A surface that mixes acidic side chains with exposed aromatic rings poses a double problem. A binder has to cover the rings without stranding the charges away from water. This site on a DUF3850 domain-containing protein is such a surface, and the binder is a nanobody, numbered sequentially along its chain. All structures and binding effects here are computed, not measured.

Target: MTIEQLNYLLRKELYAIKNHKDNIDRIKKEYFDSNYGLKEGDKIRILHEAGDEMIGFLKKVEVCEDGDLYLTIQKQNEKGDRGRGIWNMYLSSKSIKIEKCV

Starting nanobody: QVQLVETGGGLVQAGGSLRLSCAASGRYASGLPMAWFRQAPGTEREFVALITNFGSTKYADSVKGRFVISRDNDKNMAYLQMNSLKSEDTAIYYCGAMRTFDLSGYRKVEAYDYWGQGTQVTVSS

Folding the sequences together gives this model.
């Protein structure tokens, strides 16, 4: 095997890995879009089972393999605008509800 | 995956105090409700205390007024301050974490998705 053959075969495998990663990202996005009427940047309300309410701005959504979400939320400030704080949390599709603020 | 590591166990005289720590690390380890359970030899693992990611606390009746659970969300740490220790408090103490708070099930081991290896607390008379 020449160094040129090695490089060709490795680039081919790296391209295949990229395609699979892109497909996983597409599948996760389709799942999120079809189950939630939300997008990054939305002002959201999260209703916690303990009776607490959290309001913030949806910064990032990660879809886990089992369908749970892991959220990154920008906290609101005293005026209800974007603050500096970050909140992370799991959101089960079964137990905690998330809704867009009007 | 989330890993939990307990520290701070040891031997203490009755009436003494001890502070346990639980460190959460790994992917998605931030923002988890965390709890302490304990298990004495020949018994089942029993609930001790829980703190939600919002700071609400729950205690077993046997430890109310003596134990205080707290957390540091920035460090992904939970703490159990154990005061006025009794020989009945001797057990292996386990840190547990759940993905989302379960109000009806938080006292049960089945509600927890992650567990530490445990730390021994021995209270001598």
């Amino acid at each position: 095997m020449t160094i040129e053959q090695l490089n060709y075969l490795l680039r081919k495998e790296l391209y295949a890995i990229k395609n699979h990663k892109d497909n996983i990202d597409r599948i996760k996005k389709e799942y999120f879009d079809s189950n939630y009427g939300l997008k990054e940047g939305d002002k959201i309300r999260i209703l916690h089972e303990a009776g607490d309410e959290m309001i913030g701005f949806l910064k990032k959504v990660e879809v886990c393999e089992d369908g749970d979400l892991y959220l990154t939320i920008q906290k609101q400030n005293e005026k209800g605008d974007r603050g500096r704080g970050i909140w992370n949390m799991y959101l089960s599709s079964k137990s905690i509800k998330i809704e867009k603020c009007v | 995956q989330v890993q939990l590591v307990e520290t701070g166990g040891g031997l203490v005289q009755a009436g003494g105090s001890l502070r346990l720590s639980c460190a959460a690390s790994g992917r998605y380890a931030s923002g988890l409700p965390m709890a302490w359970f304990r298990q004495a030899p020949g018994t089942e693992r029993e609930f001790v205390a829980l703190i939600t990611n919002f700071g609400s606390t729950k205690y077993a009746d046997s430890v109310k007024g003596r134990f205080v659970i707290s957390r540091d969300n920035d460090k992904n740490m939970a703490y159990l301050q154990m005061n006025s220790l009794k020989s009945e408090d001797t057990a292996i103490y386990y840190c547990g974490a759940m993905r989302t708070f379960d109000l009806s099930g938080y006292r049960k081991v089945e509600a927890y998705d992650y567990w530490g290896q445990g730390t021994q607390v021995t209270v001598s008379s």

Each round mutates the working design, the best so far, and is compared with it.

## Round 1: CDR1 and CDR3

Y28R, L32Q and F101W come first. Y28 rests against the target's E62, C64, Y70 and Y90, L32 against its Y90, and F101 against its H48 and A50. The trio weakens predicted binding. No reliable pose emerges, and no single mutation can be blamed.

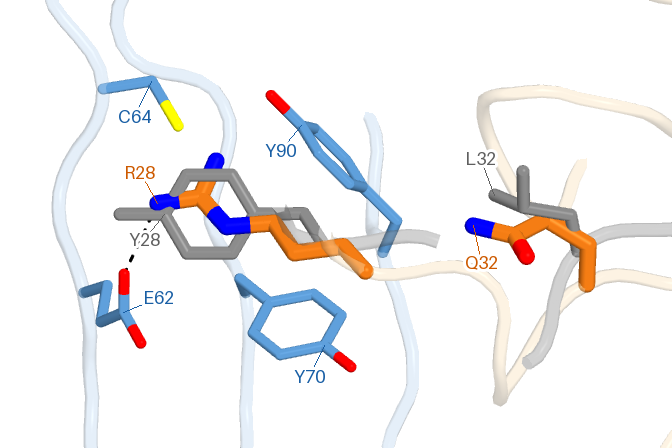
Y28R and L32Q near the target's E62, C64, Y70 and Y90, with old side chains gray, new ones orange and target residues blue. Only one of the repeated predictions is pictured each time, with dashes for its possible hydrogen bonds; the description keeps to bonds found in a majority of the models.

## Round 2: Light contacts

G31R, N53G and S56D alter residues that only graze the target: G31 at N88 and M89, N53 at H48, W87 and M89, and S56 at D52. They yield a looser predicted binder, with uncertain placement. Repulsion between the new aspartate and the target's D52 may contribute.

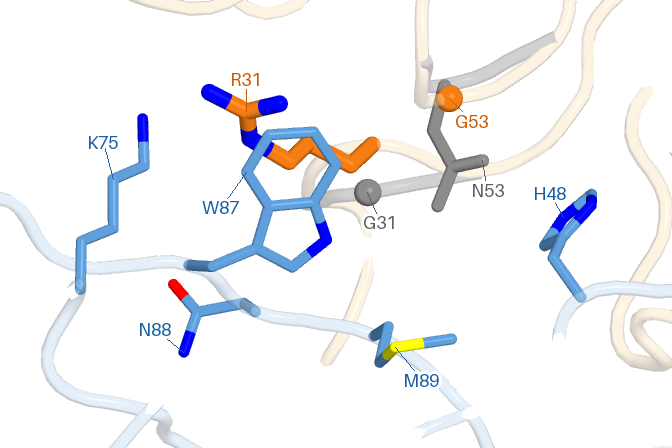
G31R and N53G, overlaid on the earlier pose, near the target's H48, W87, N88 and M89.

## Round 3: All three loops

Y28V comes with F54W and R99W. In CDR2, F54 lies against the target's H48, D52, M54 and W87, while CDR3's R99 forms salt bridges with D66 and D68. The set lowers predicted affinity and leaves the pose unresolved. Tryptophan cannot replace those salt bridges, which is one possible cost.

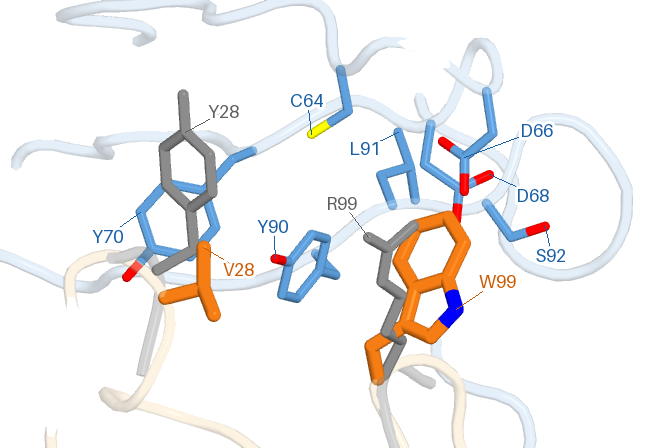
Y28V and R99W, overlaid on the earlier pose, near the target's D66, D68, Y70 and Y90.

## Round 4: Rearranging charge

Y28R returns with S30D, T52S and R99Q. S30 makes a backbone hydrogen bond with the target's Y70 and touches N88, while T52 has no lasting contact. Afterward, predicted affinity is lower, with no dependable pose. Adding an acid and removing R99 may both suit this acidic surface poorly.

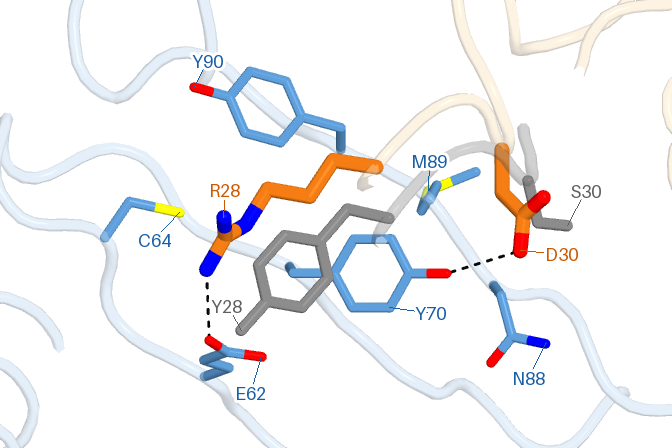
Y28R and S30D near the target's E62, Y70, N88 and Y90.

## Round 5: Small residues

S30G, G31N and S56G change the residues beside the target's Y70, N88 and D52. They shift predicted binding unfavorably. The complex is too uncertain for contacts to explain why.

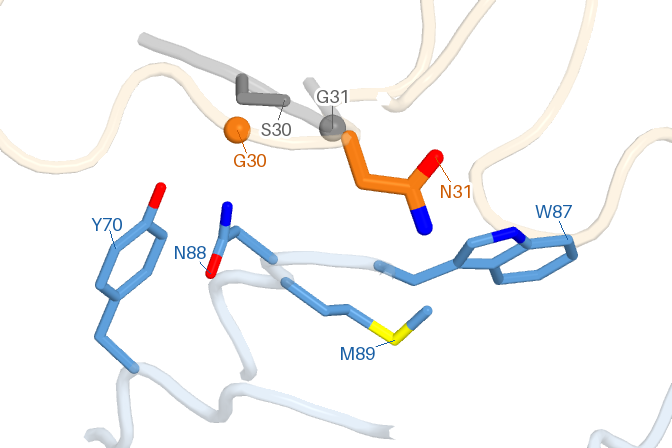
S30G and G31N near the target's Y70, W87, N88 and M89.

## Round 6: Arginines and a glycine

Y28R is now joined by S56R and T100G. T100 lies against the target's Y90, S92 and I96 and hydrogen-bonds to S95. With these mutations, the modelled complex is far tighter, and it becomes the working design.

R28 forms a salt bridge with the target's E62 and still lies along C64, Y70 and Y90, despite the target's positive K28 nearby. R56 pairs with D52 and hydrogen-bonds to the backbone of A50. G100 keeps little contact, but the binder's F101 gains a backbone hydrogen bond with H48, and L103 reaches A50. Charge pairing and a resettled CDR3 probably help, though the mutations share the credit.

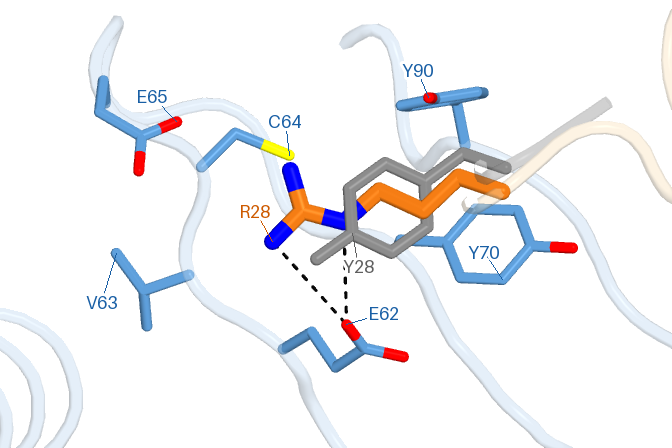
Y28R near the target's E62, C64, E65, Y70 and Y90.

## Round 7: Position 28 alone

R28Y restores the tyrosine in place of the arginine paired with the target's E62. This weakens predicted binding, so R28 stays. Tyrosine covers the same patch and makes a backbone hydrogen bond with Y90, but the salt bridge is gone, as is F101's contact with A50. Arginine probably suits this spot by offering both a long packing surface and a charge.

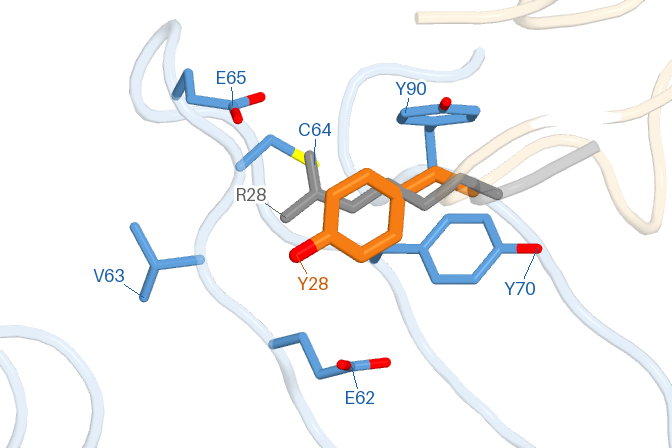
R28Y near the target's E62, C64, Y70 and Y90.

## Round 8: Across the interface

S30L, K58Y, F101Y and D102E arrive together. S30 bonds to the target's Y70 and N88, and F101 meets H48 and A50. K58 and D102 have no steady partners. The combination yields a tighter predicted binder and is carried forward.

L30 keeps the Y70 backbone bond and still touches N88, without hydrogen-bonding to it. Y58 brushes A50, Y101 adds a hydrogen bond to H48, and E102 bonds to S93. The binder's L103 also gains a backbone bond with E49. Better polar anchoring of CDR3 is a plausible reason, but no mutation is isolated.

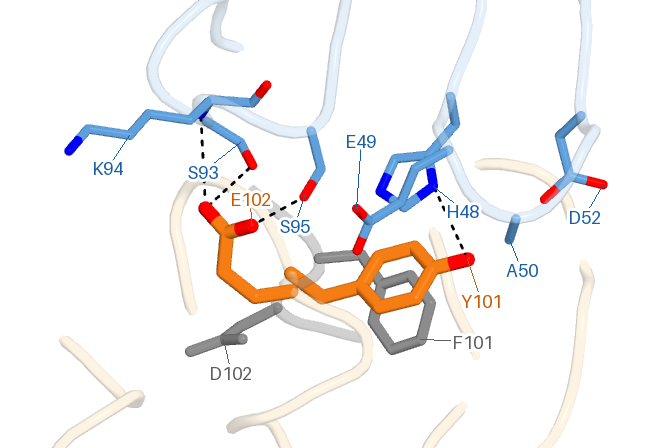
F101Y and D102E near the target's H48, E49, A50 and S93.

## Round 9: Mostly CDR3

A29I accompanies G100Y, Y101Q and E102F. A29 skims the target's Y70 and G100 its S92 and S93, while Y101 holds H48 and E102 bonds to S93. These changes lower predicted affinity sharply, leaving no credible pose. Bulky rings at 100 and 102 may crowd the target's serine-rich loop.

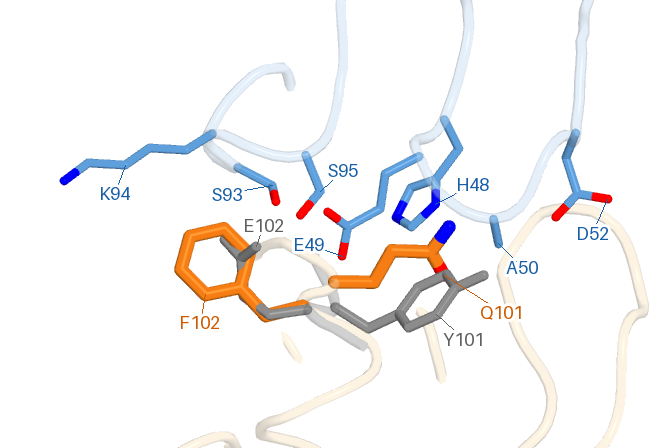
E102F and Y101Q, overlaid on the earlier pose, near the target's H48, E49, S93 and K94.

## Round 10: Position 31

G31H puts a ring on a CDR1 residue that just brushes the target's N88 and M89. After it, predicted affinity is much lower and the pose is unresolved. There may be no room for a side chain, or the loop may need glycine's flexibility. Either would fit the earlier losses involving arginine and asparagine here.

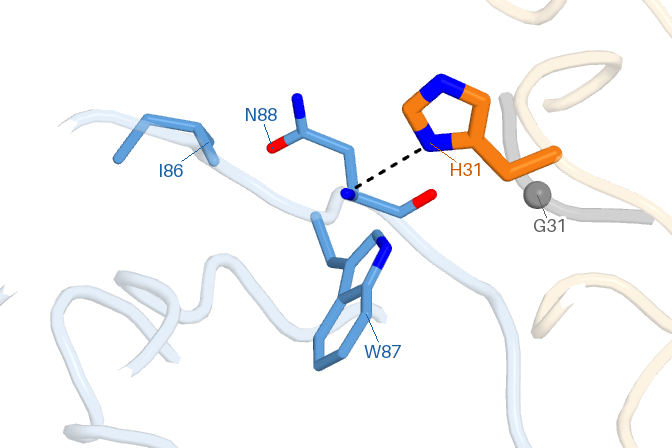
G31H near the target's I86, W87 and N88.

## Round 11: Polar replacements

A29S, P33D and L103Q come next. A29 grazes the target's Y70, P33 has no stable contact, and L103 leans on E49 and A50, with a backbone bond to E49. The set shifts predicted binding very unfavorably, and placement becomes unreliable. Losing leucine's nonpolar packing is one candidate cause.

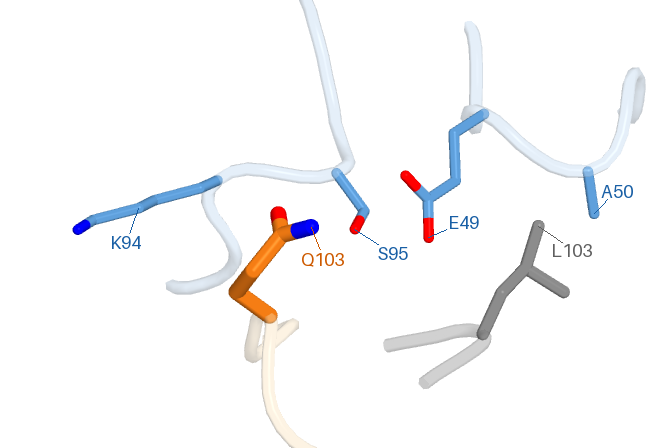
L103Q, overlaid on the earlier pose, near the target's E49, A50, K94 and S95.

## Round 12: Position 101

Y101N removes the ring that stacks up against the target's H48. With it, the modelled complex is weaker. N101 keeps the H48 backbone bond and reaches the target's Y90 backbone and I96, while the binder's N53 gains contacts with W87 and N88. However, L103 lets go of E49 and A50. The tyrosine may help hold this stretch of CDR3 in position.

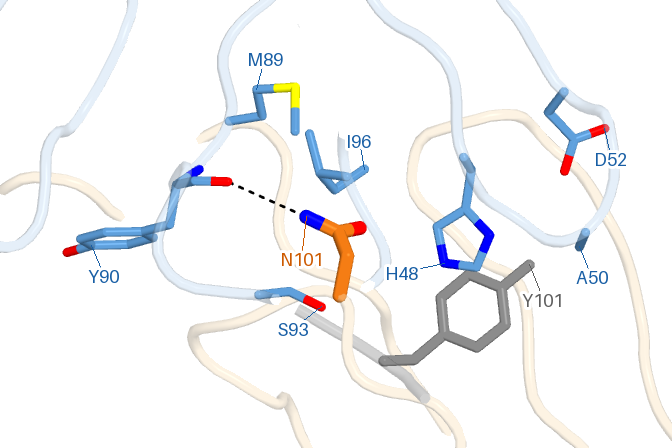
Y101N near the target's H48, A50, Y90 and I96.

## Round 13: Position 33

P33D, alone this time, changes a CDR1 residue with no steady hold on the target. It improves predicted binding and joins the working design.

D33 makes no lasting contact either. Elsewhere, the binder's N53 settles against W87 and hydrogen-bonds to the N88 backbone. R28 trades packing on Y90 for E62, and F54 leaves H48. Removing proline may let the loops readjust, though the contacts don't fully explain the gain. Round 11's loss now points toward A29S, L103Q or the combination.

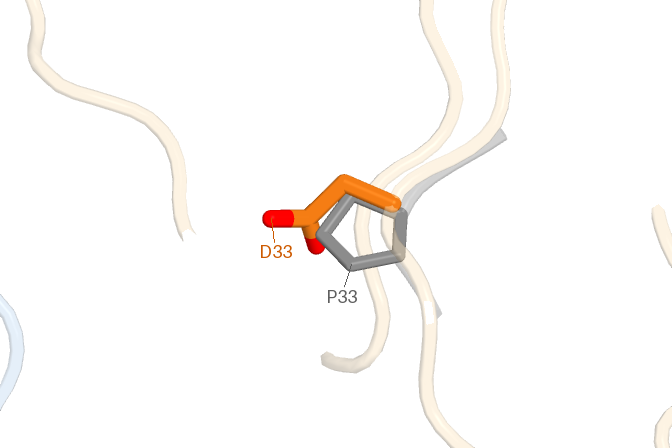
P33D, with no target residue close enough to be drawn.

## Round 14: Nonpolar replacements

L32I, Y58W, Y101F and Y114P are combined. L32 touches the target's Y90 and Y101 its H48, while Y58 and Y114 only skim A50 and Y90, respectively. They yield a much looser predicted binder with no trustworthy pose. Phenylalanine at 101 was compatible with a pose earlier, so suspicion leans toward the others, including a proline that could distort CDR3.

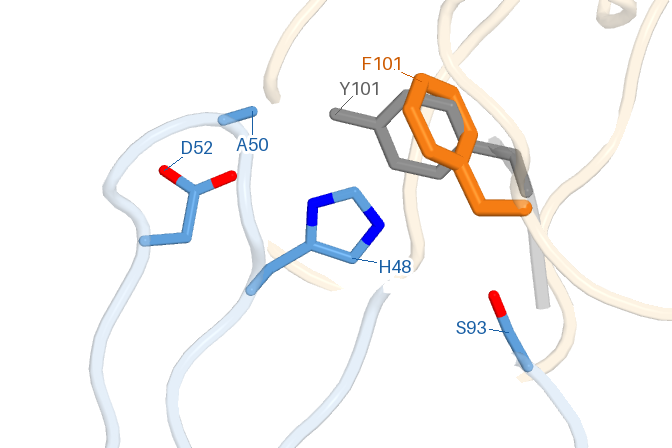
Y101F, overlaid on the earlier pose, near the target's H48, A50, D52 and S93.

## Round 15: Position 27

R27I removes a CDR1 salt bridge with the target's E62. It leaves predicted affinity about the same and is not adopted. I27 merely brushes Y90. The bridge seems dispensable, perhaps because the binder's R28 also pairs with E62.

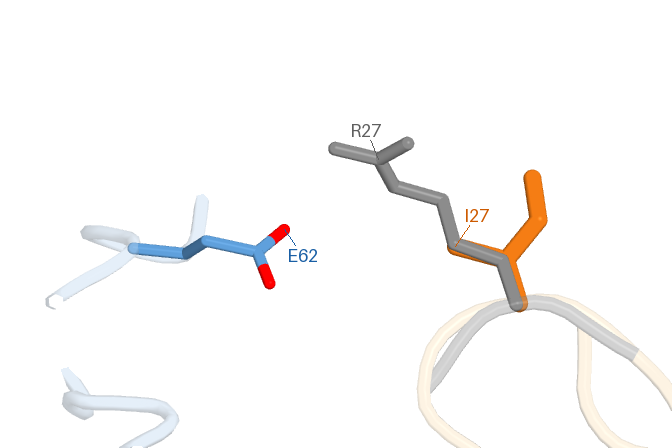
R27I near the target's E62.

## Round 16: Position 53

N53E replaces the CDR2 asparagine that touches the target's W87 and bonds to its N88 backbone. Predicted affinity is then far lower, and no convincing pose remains. Glutamate is longer, charged and lacks the amide hydrogen-bond donor, so it probably fits this spot badly. Glycine, part of round 2's loss, lacks that donor too.

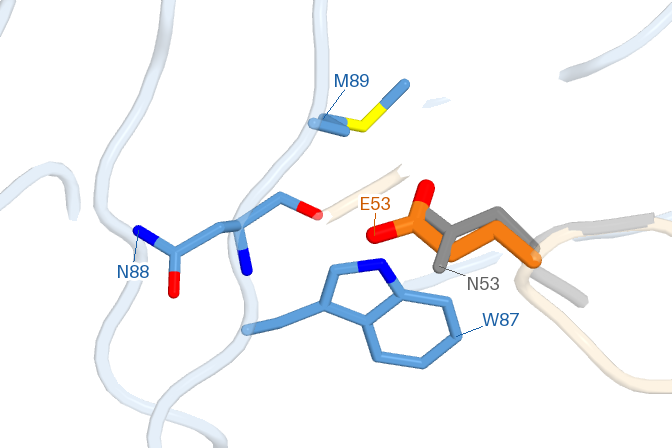
N53E, overlaid on the earlier pose, near the target's W87, N88 and M89.

## What this target wants

The best design comes from round 13 and carries Y28R, S30L, P33D, S56R, K58Y, T100G, F101Y and D102E. Its predicted binding is far better than the starting nanobody's, with moderate confidence in the interface.

Final nanobody: QVQLVETGGGLVQAGGSLRLSCAASGRRALGLDMAWFRQAPGTEREFVALITNFGRTYYADSVKGRFVISRDNDKNMAYLQMNSLKSEDTAIYYCGAMRGYELSGYRKVEAYDYWGQGTQVTVSS

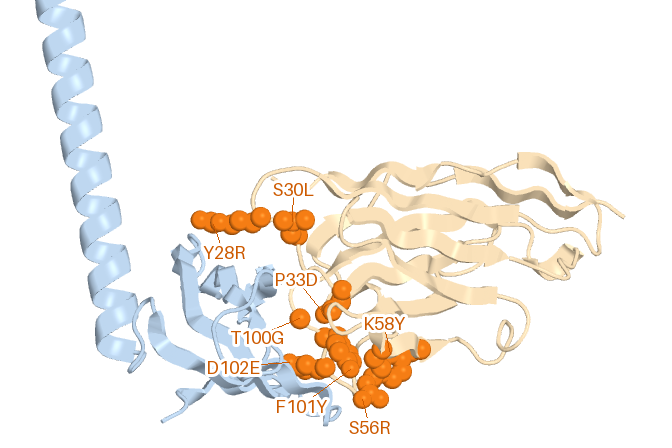
The final complex, with the target pale blue, the binder pale orange and side chains that differ from the start as orange spheres.

The predictions favor arginines facing the target's acids: R28 at E62 and E65, R56 at D52, and R99 at D66 and D68. Only R28's benefit is isolated, and the neighboring R27 appears optional.

Between these charges, the favored design covers the target's rings, with L32 on Y90, N53 and F54 on W87, and Y101 on H48. L30 and L103 add nonpolar packing and backbone bonds at Y70 and E49, respectively.

Single mutations support glycine at 31, a neutral amide at 53, tyrosine over asparagine at 101, and aspartate over proline at 33. The predictions argue against bulk at 31 and an acid at 53. More tentatively, since the evidence comes from grouped mutations, they also discourage removing R99, making 103 polar or putting large rings at 100 and 102.